Side-chain replacements in a minibinder against an Aquimarina DUF4268 protein

A tryptophan on a strand was the most distinctive residue of this site, lying alongside a valine, a methionine and several acidic side chains. The target was a DUF4268 domain-containing protein from Aquimarina algiphila, or possibly one domain of it, and the binder was a helical minibinder of 90 residues. All structures and outcomes here were computational predictions, so each effect on binding was computed, not measured in an experiment.

Target sequence: MDFWKKYNKTIKMKLEEIQKQIEEILKSKLNHLKVSLDDNLETGDFVISVWWNDSEIELTGNYEHNESFMGNKKDILNIYNNEILPFIKSK

Starting binder: MAAFAFGKGLSERQRRFVESALRKADRLLEEGREEEAREALRKMLNIAKSFASKNGLPVEDYLEALRELEPEEDLRRLVRRFREELRRNQ

Predicted complex (target, then binder):
Amino acid sequence: MDFWKKYNKTIKMKLEEIQKQIEEILKSKLNHLKVSLDDNLETGDFVISVWWNDSEIELTGNYEHNESFMGNKKDILNIYNNEILPFIKSK
Amino acid sequence: MAAFAFGKGLSERQRRFVESALRKADRLLEEGREEEAREALRKMLNIAKSFASKNGLPVEDYLEALRELEPEEDLRRLVRRFREELRRNQ
């Protein structure tokens, strides 16, 4: 496997790494944190959604807050730097 | 009874997401998987609400839909309504 194929494969997998990073950074700052990833392999569109509650009491089936980031995998670095990172830092 | 503005102002990508979620809910309902369909609809409504909020659009229709979703025993009725409203509101 040449360097460029391995490099491109690493870039392709970034959505799951972003999901994990959000979880790791925010799990100690937000109550009942959940991060979901919806990935359309045919179009390259994705949605990363962050869910949390203000209350320490767990709410059944519902979250008080949601912040979602939608785009295409071709723009993932731009969406990460301009939307996701600012959101993470605001918390 | 004023027209429900569900889906108004969605981008094409956002519209594709909502339509895909409604098709998924329909498939789940056909398979008798009602609670999974409810979860798919709840997820879709919250995500659509987030996009409306970011664009400075009213979120009340999404909040109302979320309130209607939880006690609803005929989810096919809600899916049909959401499809009609999405078509009507472009």
């Amino acid at each position: 496997m040449d360097f460029w194929k391995k490099y491109n494969k690493t870039i392709k997998m970034k959505l799951e790494e972003i999901q994990k990073q959000i979880e790791e950074i925010l799990k100690s700052k937000l109550n009942h944190l959940k991060v979901s990833l919806d990935d359309n392999l045919e179009t390259g569109d994705f949605v990363i959604s962050v869910w949390w509650n203000d209350s320490e009491i767990e709410l059944t089936g519902n979250y008080e807050h949601n912040e979602s980031f939608m785009g295409n995998k071709k723009d993932i670095l731009n969406i990460y730097n301009n939307e996701i990172l600012p959101f993470i830092k605001s918390k | 009874m004023a027209a429900f503005a569900f889906g108004k102002g969605l981008s094409e990508r956002q519209r594709r997401f909502v339509e895909s979620a409604l098709r998924k809910a329909d498939r789940l309902l056909e398979e008798g998987r009602e609670e999974e369909a409810r979860e798919a609809l709840r997820k879709m409504l919250n995500i659509a609400k987030s996009f409306a909020s970011k664009n400075g659009l009213p979120v009340e229709d999404y909040l109302e839909a979320l309130r209607e979703l939880e006690p609803e025993e005929d989810l096919r009725r809600l899916v049909r309504r959401f499809r009609e409203e999405l078509r009507r509101n472009q």

The binder began with two helices against the target. From the first, R13 and R16 formed salt bridges with target D45, while R13, Q14 and F17 rested on target M70. From the second, K43, N46 and I47 lay against the tryptophan, target W51. Each round made its replacements in the running best and was compared with it.

The first round combined M1N and P71I, and the calculation favored the pair. Neither binder position, at the chain's start and in the third helix, held a steady target contact before or after. Removing a proline may have steadied that helix, but the replacements were not tested separately. Both were carried forward.

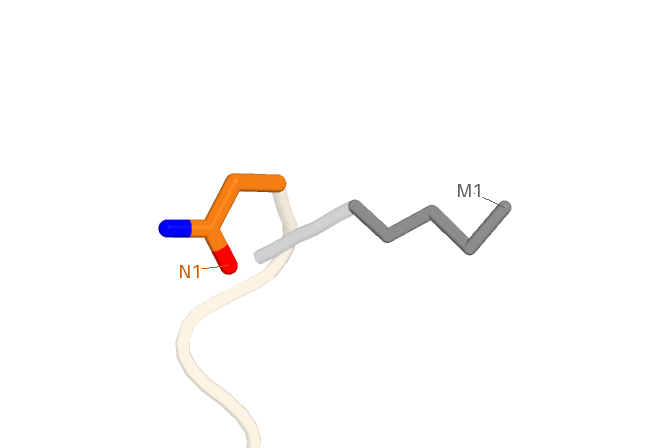
M1N, with the old side chain in gray and the new in orange; target residues, blue in these close-ups, are too distant to appear here. Only one of the repeated predictions is pictured each time, with dashes for its possible hydrogen bonds; the text counts only contacts that most of the models share.

L78F, in the binder's fourth helix, was disfavored by the calculation. Neither side chain engaged the target, yet binder K54 stopped packing against target E67. The larger ring may have disturbed the interface indirectly, and the leucine stayed.

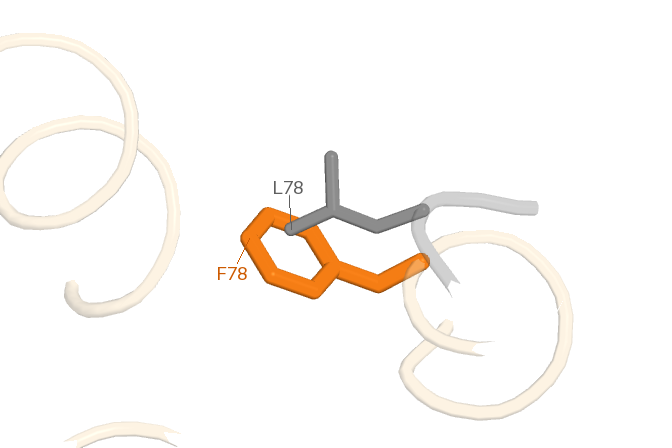
L78F, with no target residue near enough to draw.

Next came S53A with A65G, which the calculation disfavored. These positions in the binder's second and third helices had no lasting contact with the target in either form. Glycine tends to loosen a helix, though the contacts offered no explanation.

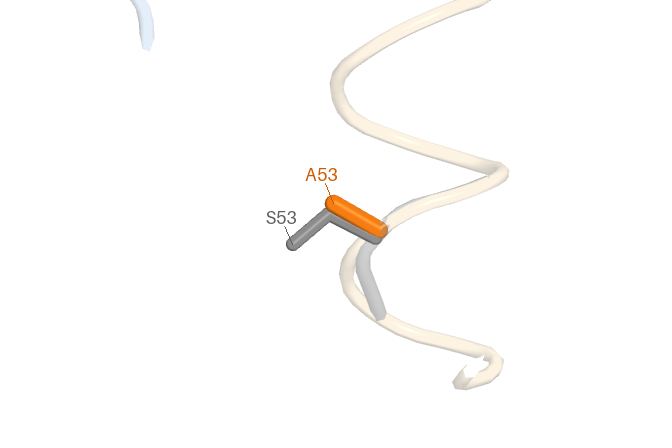
S53A, with no target residue in range.

R42N together with F51W was strongly disfavored. Binder residue 42 traded its hydrogen bond with target N62 for one with the backbone of target G61, and the new tryptophan lay on target M70 as the phenylalanine had. Elsewhere, binder F17 left target M70, S50 lost its hydrogen bond to the target S68 backbone, and K54 no longer packed against target E67. The bigger ring may have displaced its neighbors, but either replacement could have contributed.

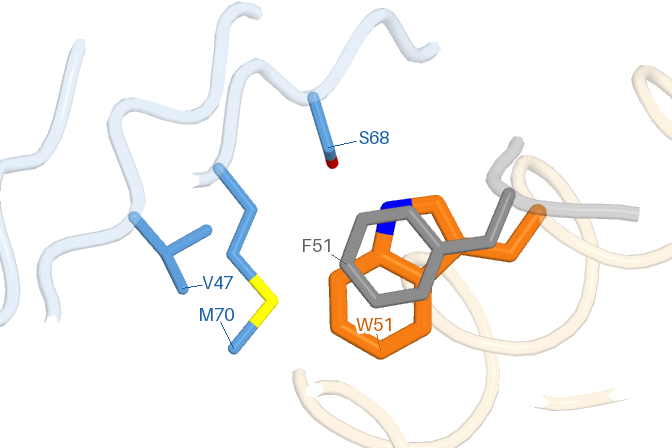
F51W beside target V47, S68 and M70.

For D61G with L63E, the calculation showed no real preference. Both sat in the binder's third helix and formed no steady target contacts before or after, so the running best stood.

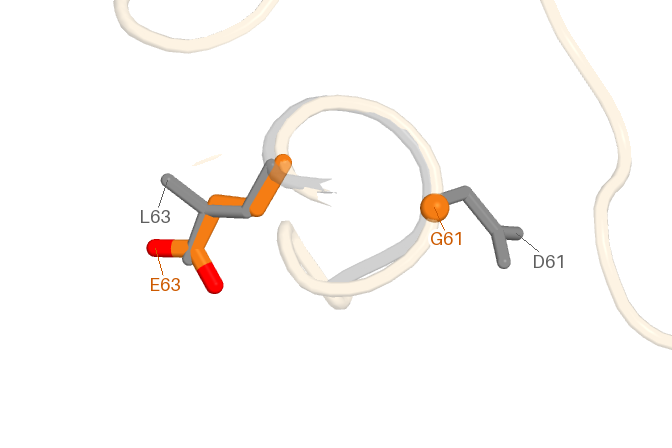
D61G and L63E, with no target residue close enough to show.

The round with R13I and R16Y was heavily disfavored. Both binder arginines had paired with target D45, and R13 had also lain along target M70 and G71. The variant could not be placed on the target with confidence, plausibly because neither new side chain could answer the aspartate's negative charge.

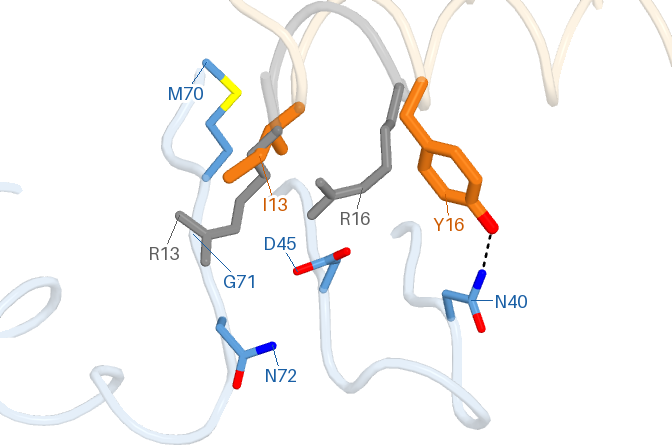
R13I and R16Y near target D45, M70 and G71.

F51W was then paired with R42Y, and the calculation strongly disfavored the combination. Binder R42 had hydrogen-bonded to target N62 and F51 had rested on target M70, but no reliable arrangement emerged for their replacements. Both F51W variants had also lost R42, so the tryptophan's own effect remained unknown.

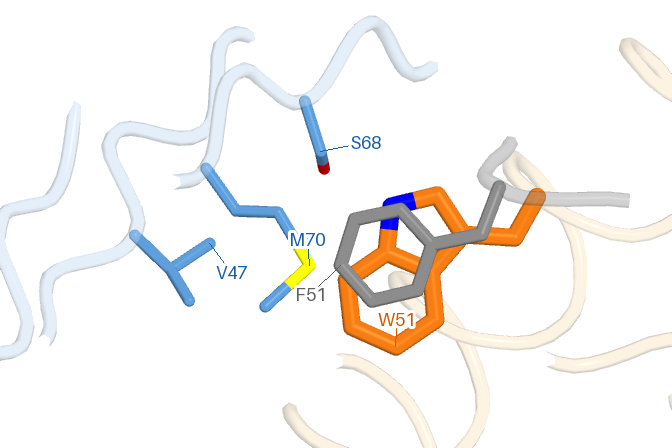
F51W with target V47, S68 and M70 around it.

On its own, I47W was sharply disfavored. The binder's isoleucine had nestled against target V47, S49 and W51, and with tryptophan the binding mode became uncertain. This spot on the strands probably suited a compact, branched hydrophobic group and had no room for a double ring.

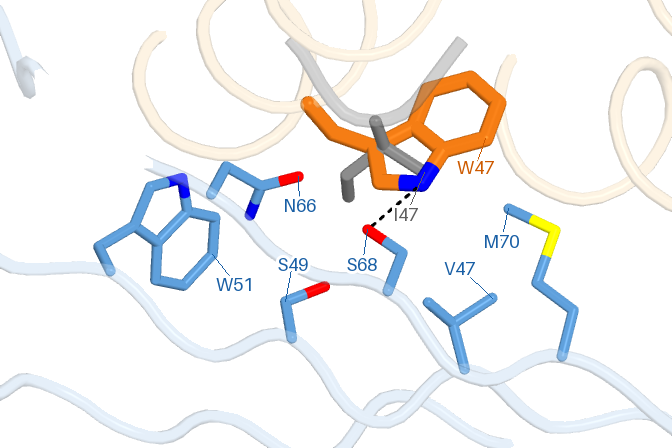
I47W among target V47, S49, W51 and S68.

A3I and F82L went in together and were favored by the calculation. Neither the position in the binder's opening loop nor the one in its fourth helix touched the target steadily, before or after. The contacts did not account for the gain, and both replacements joined the running best.

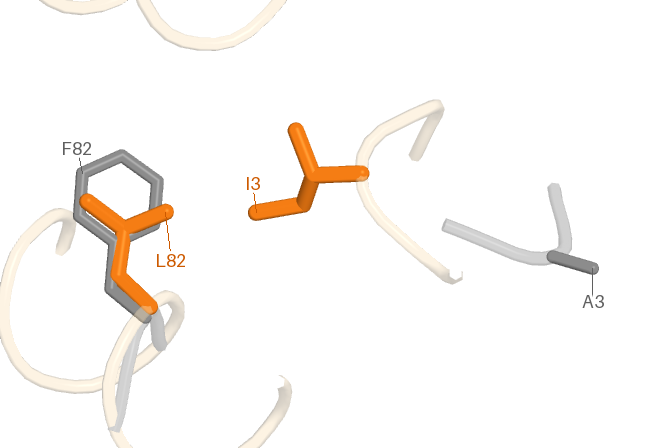
A3I and F82L, with the old binder laid onto the new pose and no target residue within range.

Combining R13F with R42M was strongly disfavored. Binder R13 had supplied a salt bridge to target D45 and packing against target M70 and G71, while R42 had hydrogen-bonded to target N62. No dependable complex was predicted, perhaps because nonpolar side chains could reproduce neither polar link.

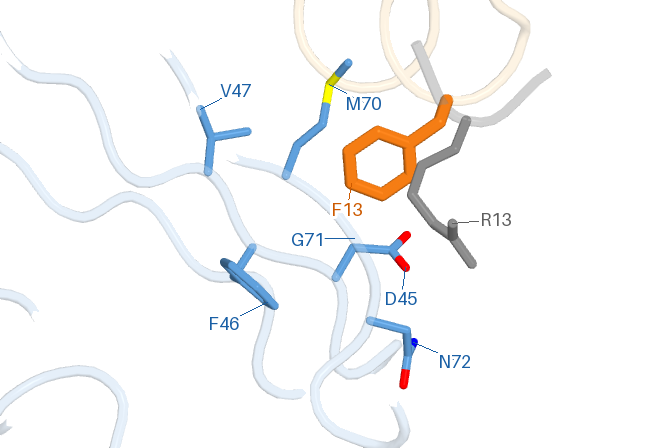
R13F near target D45, M70 and G71.

N55R, in the binder's second helix, was disfavored by the calculation. Neither asparagine nor arginine held a target contact, so the added charge found no steady partner there. The contacts left the decline unexplained.

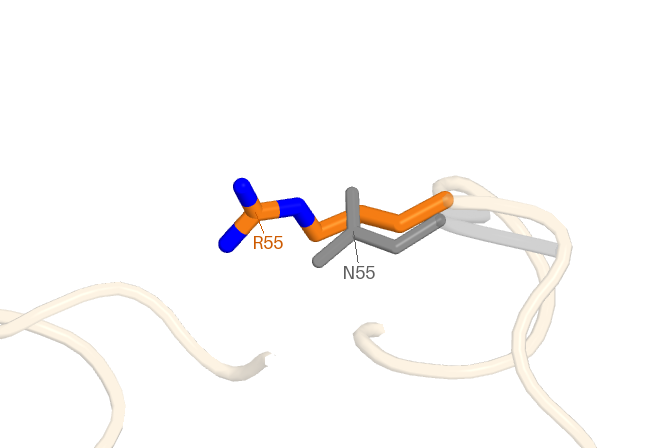
N55R, with no target residue near enough to appear.

When R42N was joined by N46F, the calculation disfavored the result by a wide margin. The binder's new phenylalanine kept the contact with target W51 and reached target Y63 too, but the shortened residue 42 lost target N62 and gained nothing. Extra aromatic packing was not enough in this pair. Every variant lacking R42 had fared badly, which suggested a need for its long, polar side chain, although it was never replaced alone.

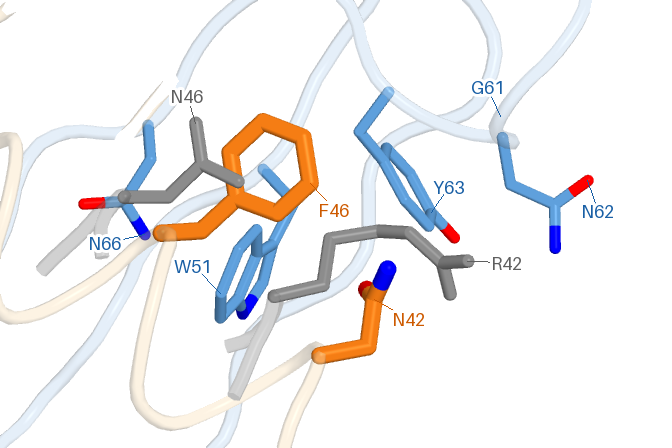
N46F and R42N beside target W51, G61, N62 and Y63.

F17Y with L78F was heavily disfavored. Binder F17 had covered target V47 and M70, L78 had made no steady contact, and the variant had no trustworthy placement. A hydroxyl may have suited that nonpolar patch poorly, but L78F had already been disfavored alone and could have shared the blame.

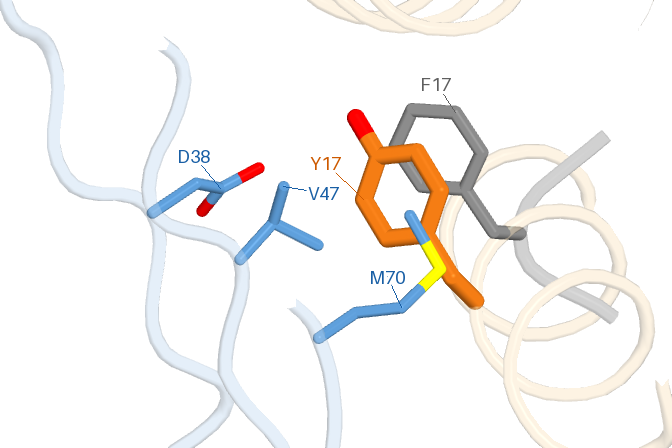
F17Y facing target D38, V47 and M70.

The single replacement L57G was favored by the calculation. This binder loop position, just beyond the second helix, had no steady target contact with either residue. Binder R13 gave up its packing with target G71, and F17 its packing with target M70, so new contacts did not explain the result. Glycine may have let the loop turn more easily, and it was carried forward.

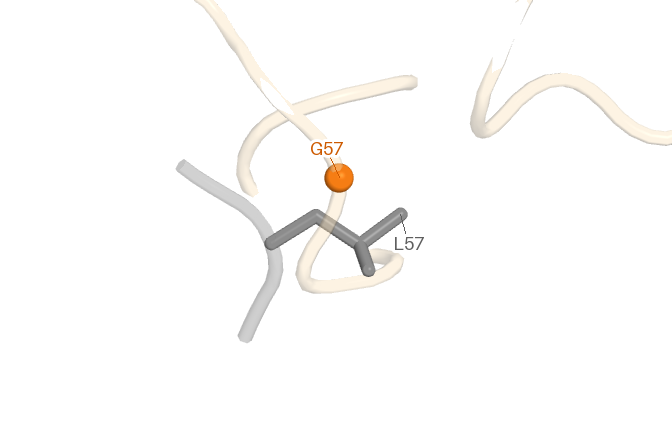
L57G, with no target residue close enough to draw.

K54I was strongly disfavored. The binder's lysine had lain against target E67, formed a salt bridge with it and hydrogen-bonded to the target S68 backbone. The isoleucine instead met target N40 and E42 in a shifted pose, where binder F17 regained target M70 but I47 came away from target V47, S49 and S68. The lysine's charged tip had probably held the helix in register.

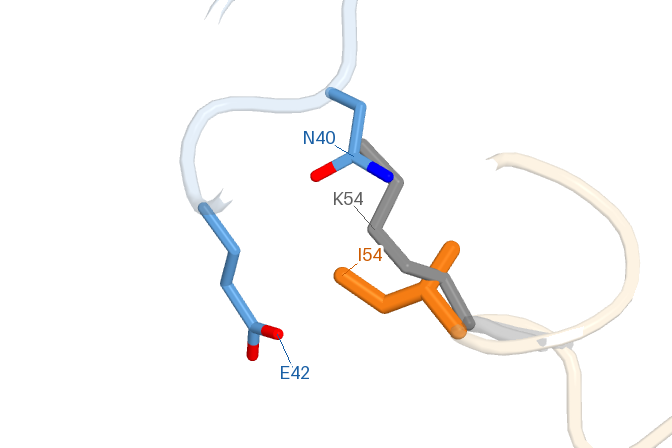
K54I with target N40 and E42, the old binder laid onto the new pose.

The calculation met F51N with strong disfavor. The binder's ring had spanned target V47, S68 and M70, whereas asparagine offered only a hydrogen bond to target S68. The pose moved, and although binder R13 and F17 picked up contacts around target M70, R13 lost target D45 and R42 lost its bond to target N62. A small polar group was apparently no substitute for that nonpolar cover.

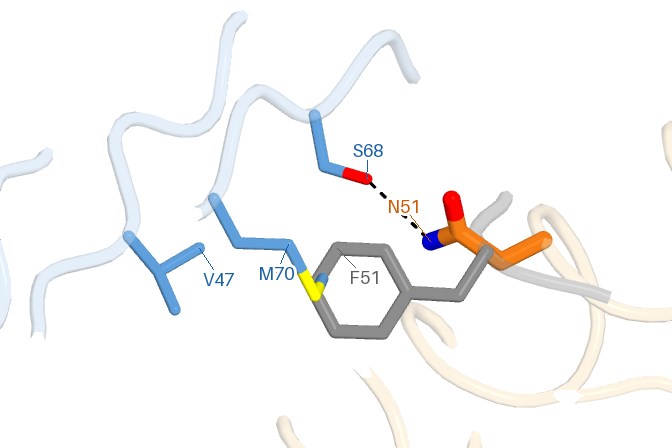
F51N next to target V47, S68 and M70.

F17L was also tried alone, and was sharply disfavored. Leucine kept target V47 and added target M70, and binder F51 gained target F69. However, binder R16 lost its salt bridge to target D45, and I47 slipped off target V47 and S49. Hydrophobicity alone seemed insufficient here; the phenyl ring's shape may have kept its neighbors seated.

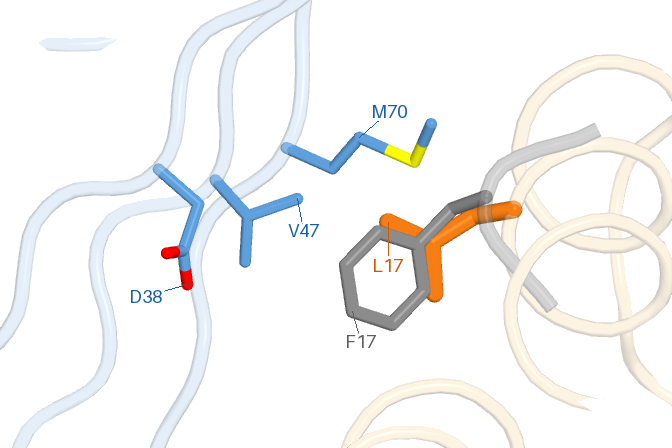
F17L opposite target D38, V47 and M70.

R13Y with F17Q was disfavored by a large margin. Binder R13 had engaged target D45 and M70, and F17 had lain on target V47, but the variant's position on the target was unresolved. Removing the charge and making the nonpolar contact polar were both plausible causes.

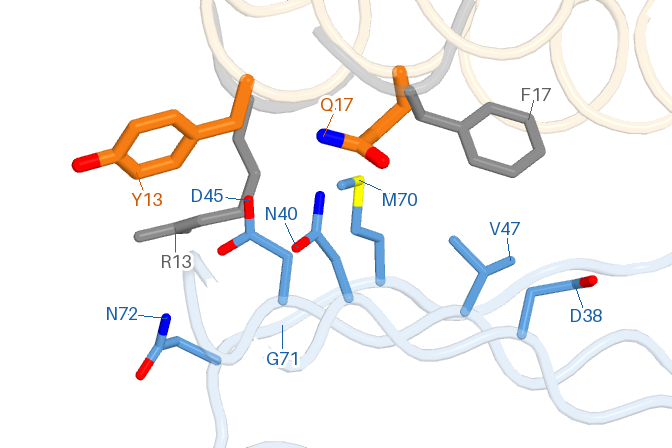
F17Q and R13Y near target D45, V47 and M70, with the variant laid onto the earlier design's pose.

The replacements K43L and S50M were strongly disfavored together. Binder K43 had paired with target D38 while lying on target W51, and S50 had hydrogen-bonded to the target S68 backbone. No convincing complex formed in the model. Neither new side chain could maintain those polar links, though their separate costs were unknown.

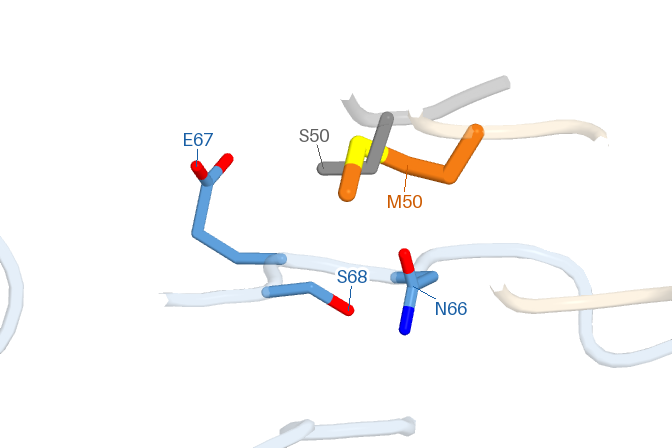
S50M beside target N66, E67 and S68.

The overall best design carried M1N, A3I, L57G, P71I and F82L. The calculation favored it strongly over the start, and its predicted interface was confident. None of its replacements contacted the target steadily, so they may have acted through the binder's own fold.

Final binder: NAIFAFGKGLSERQRRFVESALRKADRLLEEGREEEAREALRKMLNIAKSFASKNGGPVEDYLEALRELEIEEDLRRLVRRLREELRRNQ

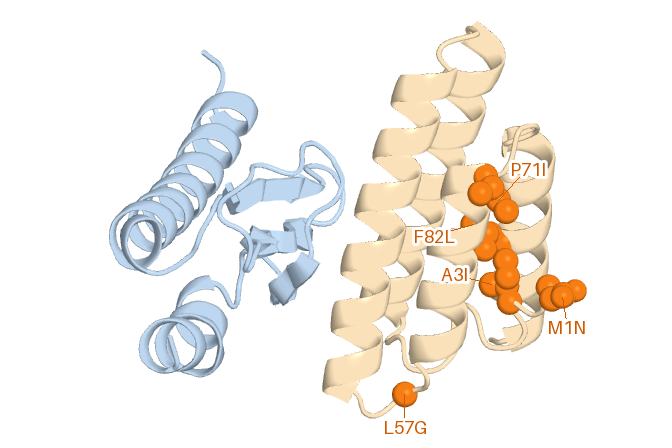
The final complex, with the target in pale blue, the binder in pale orange and the side chains that differ from the start as orange spheres.

For this target, the predictions favored a closely fitted nonpolar center. Single replacements supported the binder's compact I47 against target V47, S49 and W51, its F17 on target V47, and its F51 across target V47, S68 and M70. Around that center they favored positive charges facing the target's acids: K54 at E67 and, on the weaker evidence of paired replacements, R13 and R16 at D45 and K43 at D38. Paired replacements also pointed to keeping binder R42 for target N62 and a small hydrogen-bond donor, S50, for the target S68 backbone. The changes to avoid were extra bulk at binder position 47, loss of the ring at 17 or 51, and uncharged residues in place of the salt bridges. Predicted gains came only from positions outside the contact surface, with the interface side chains left in place.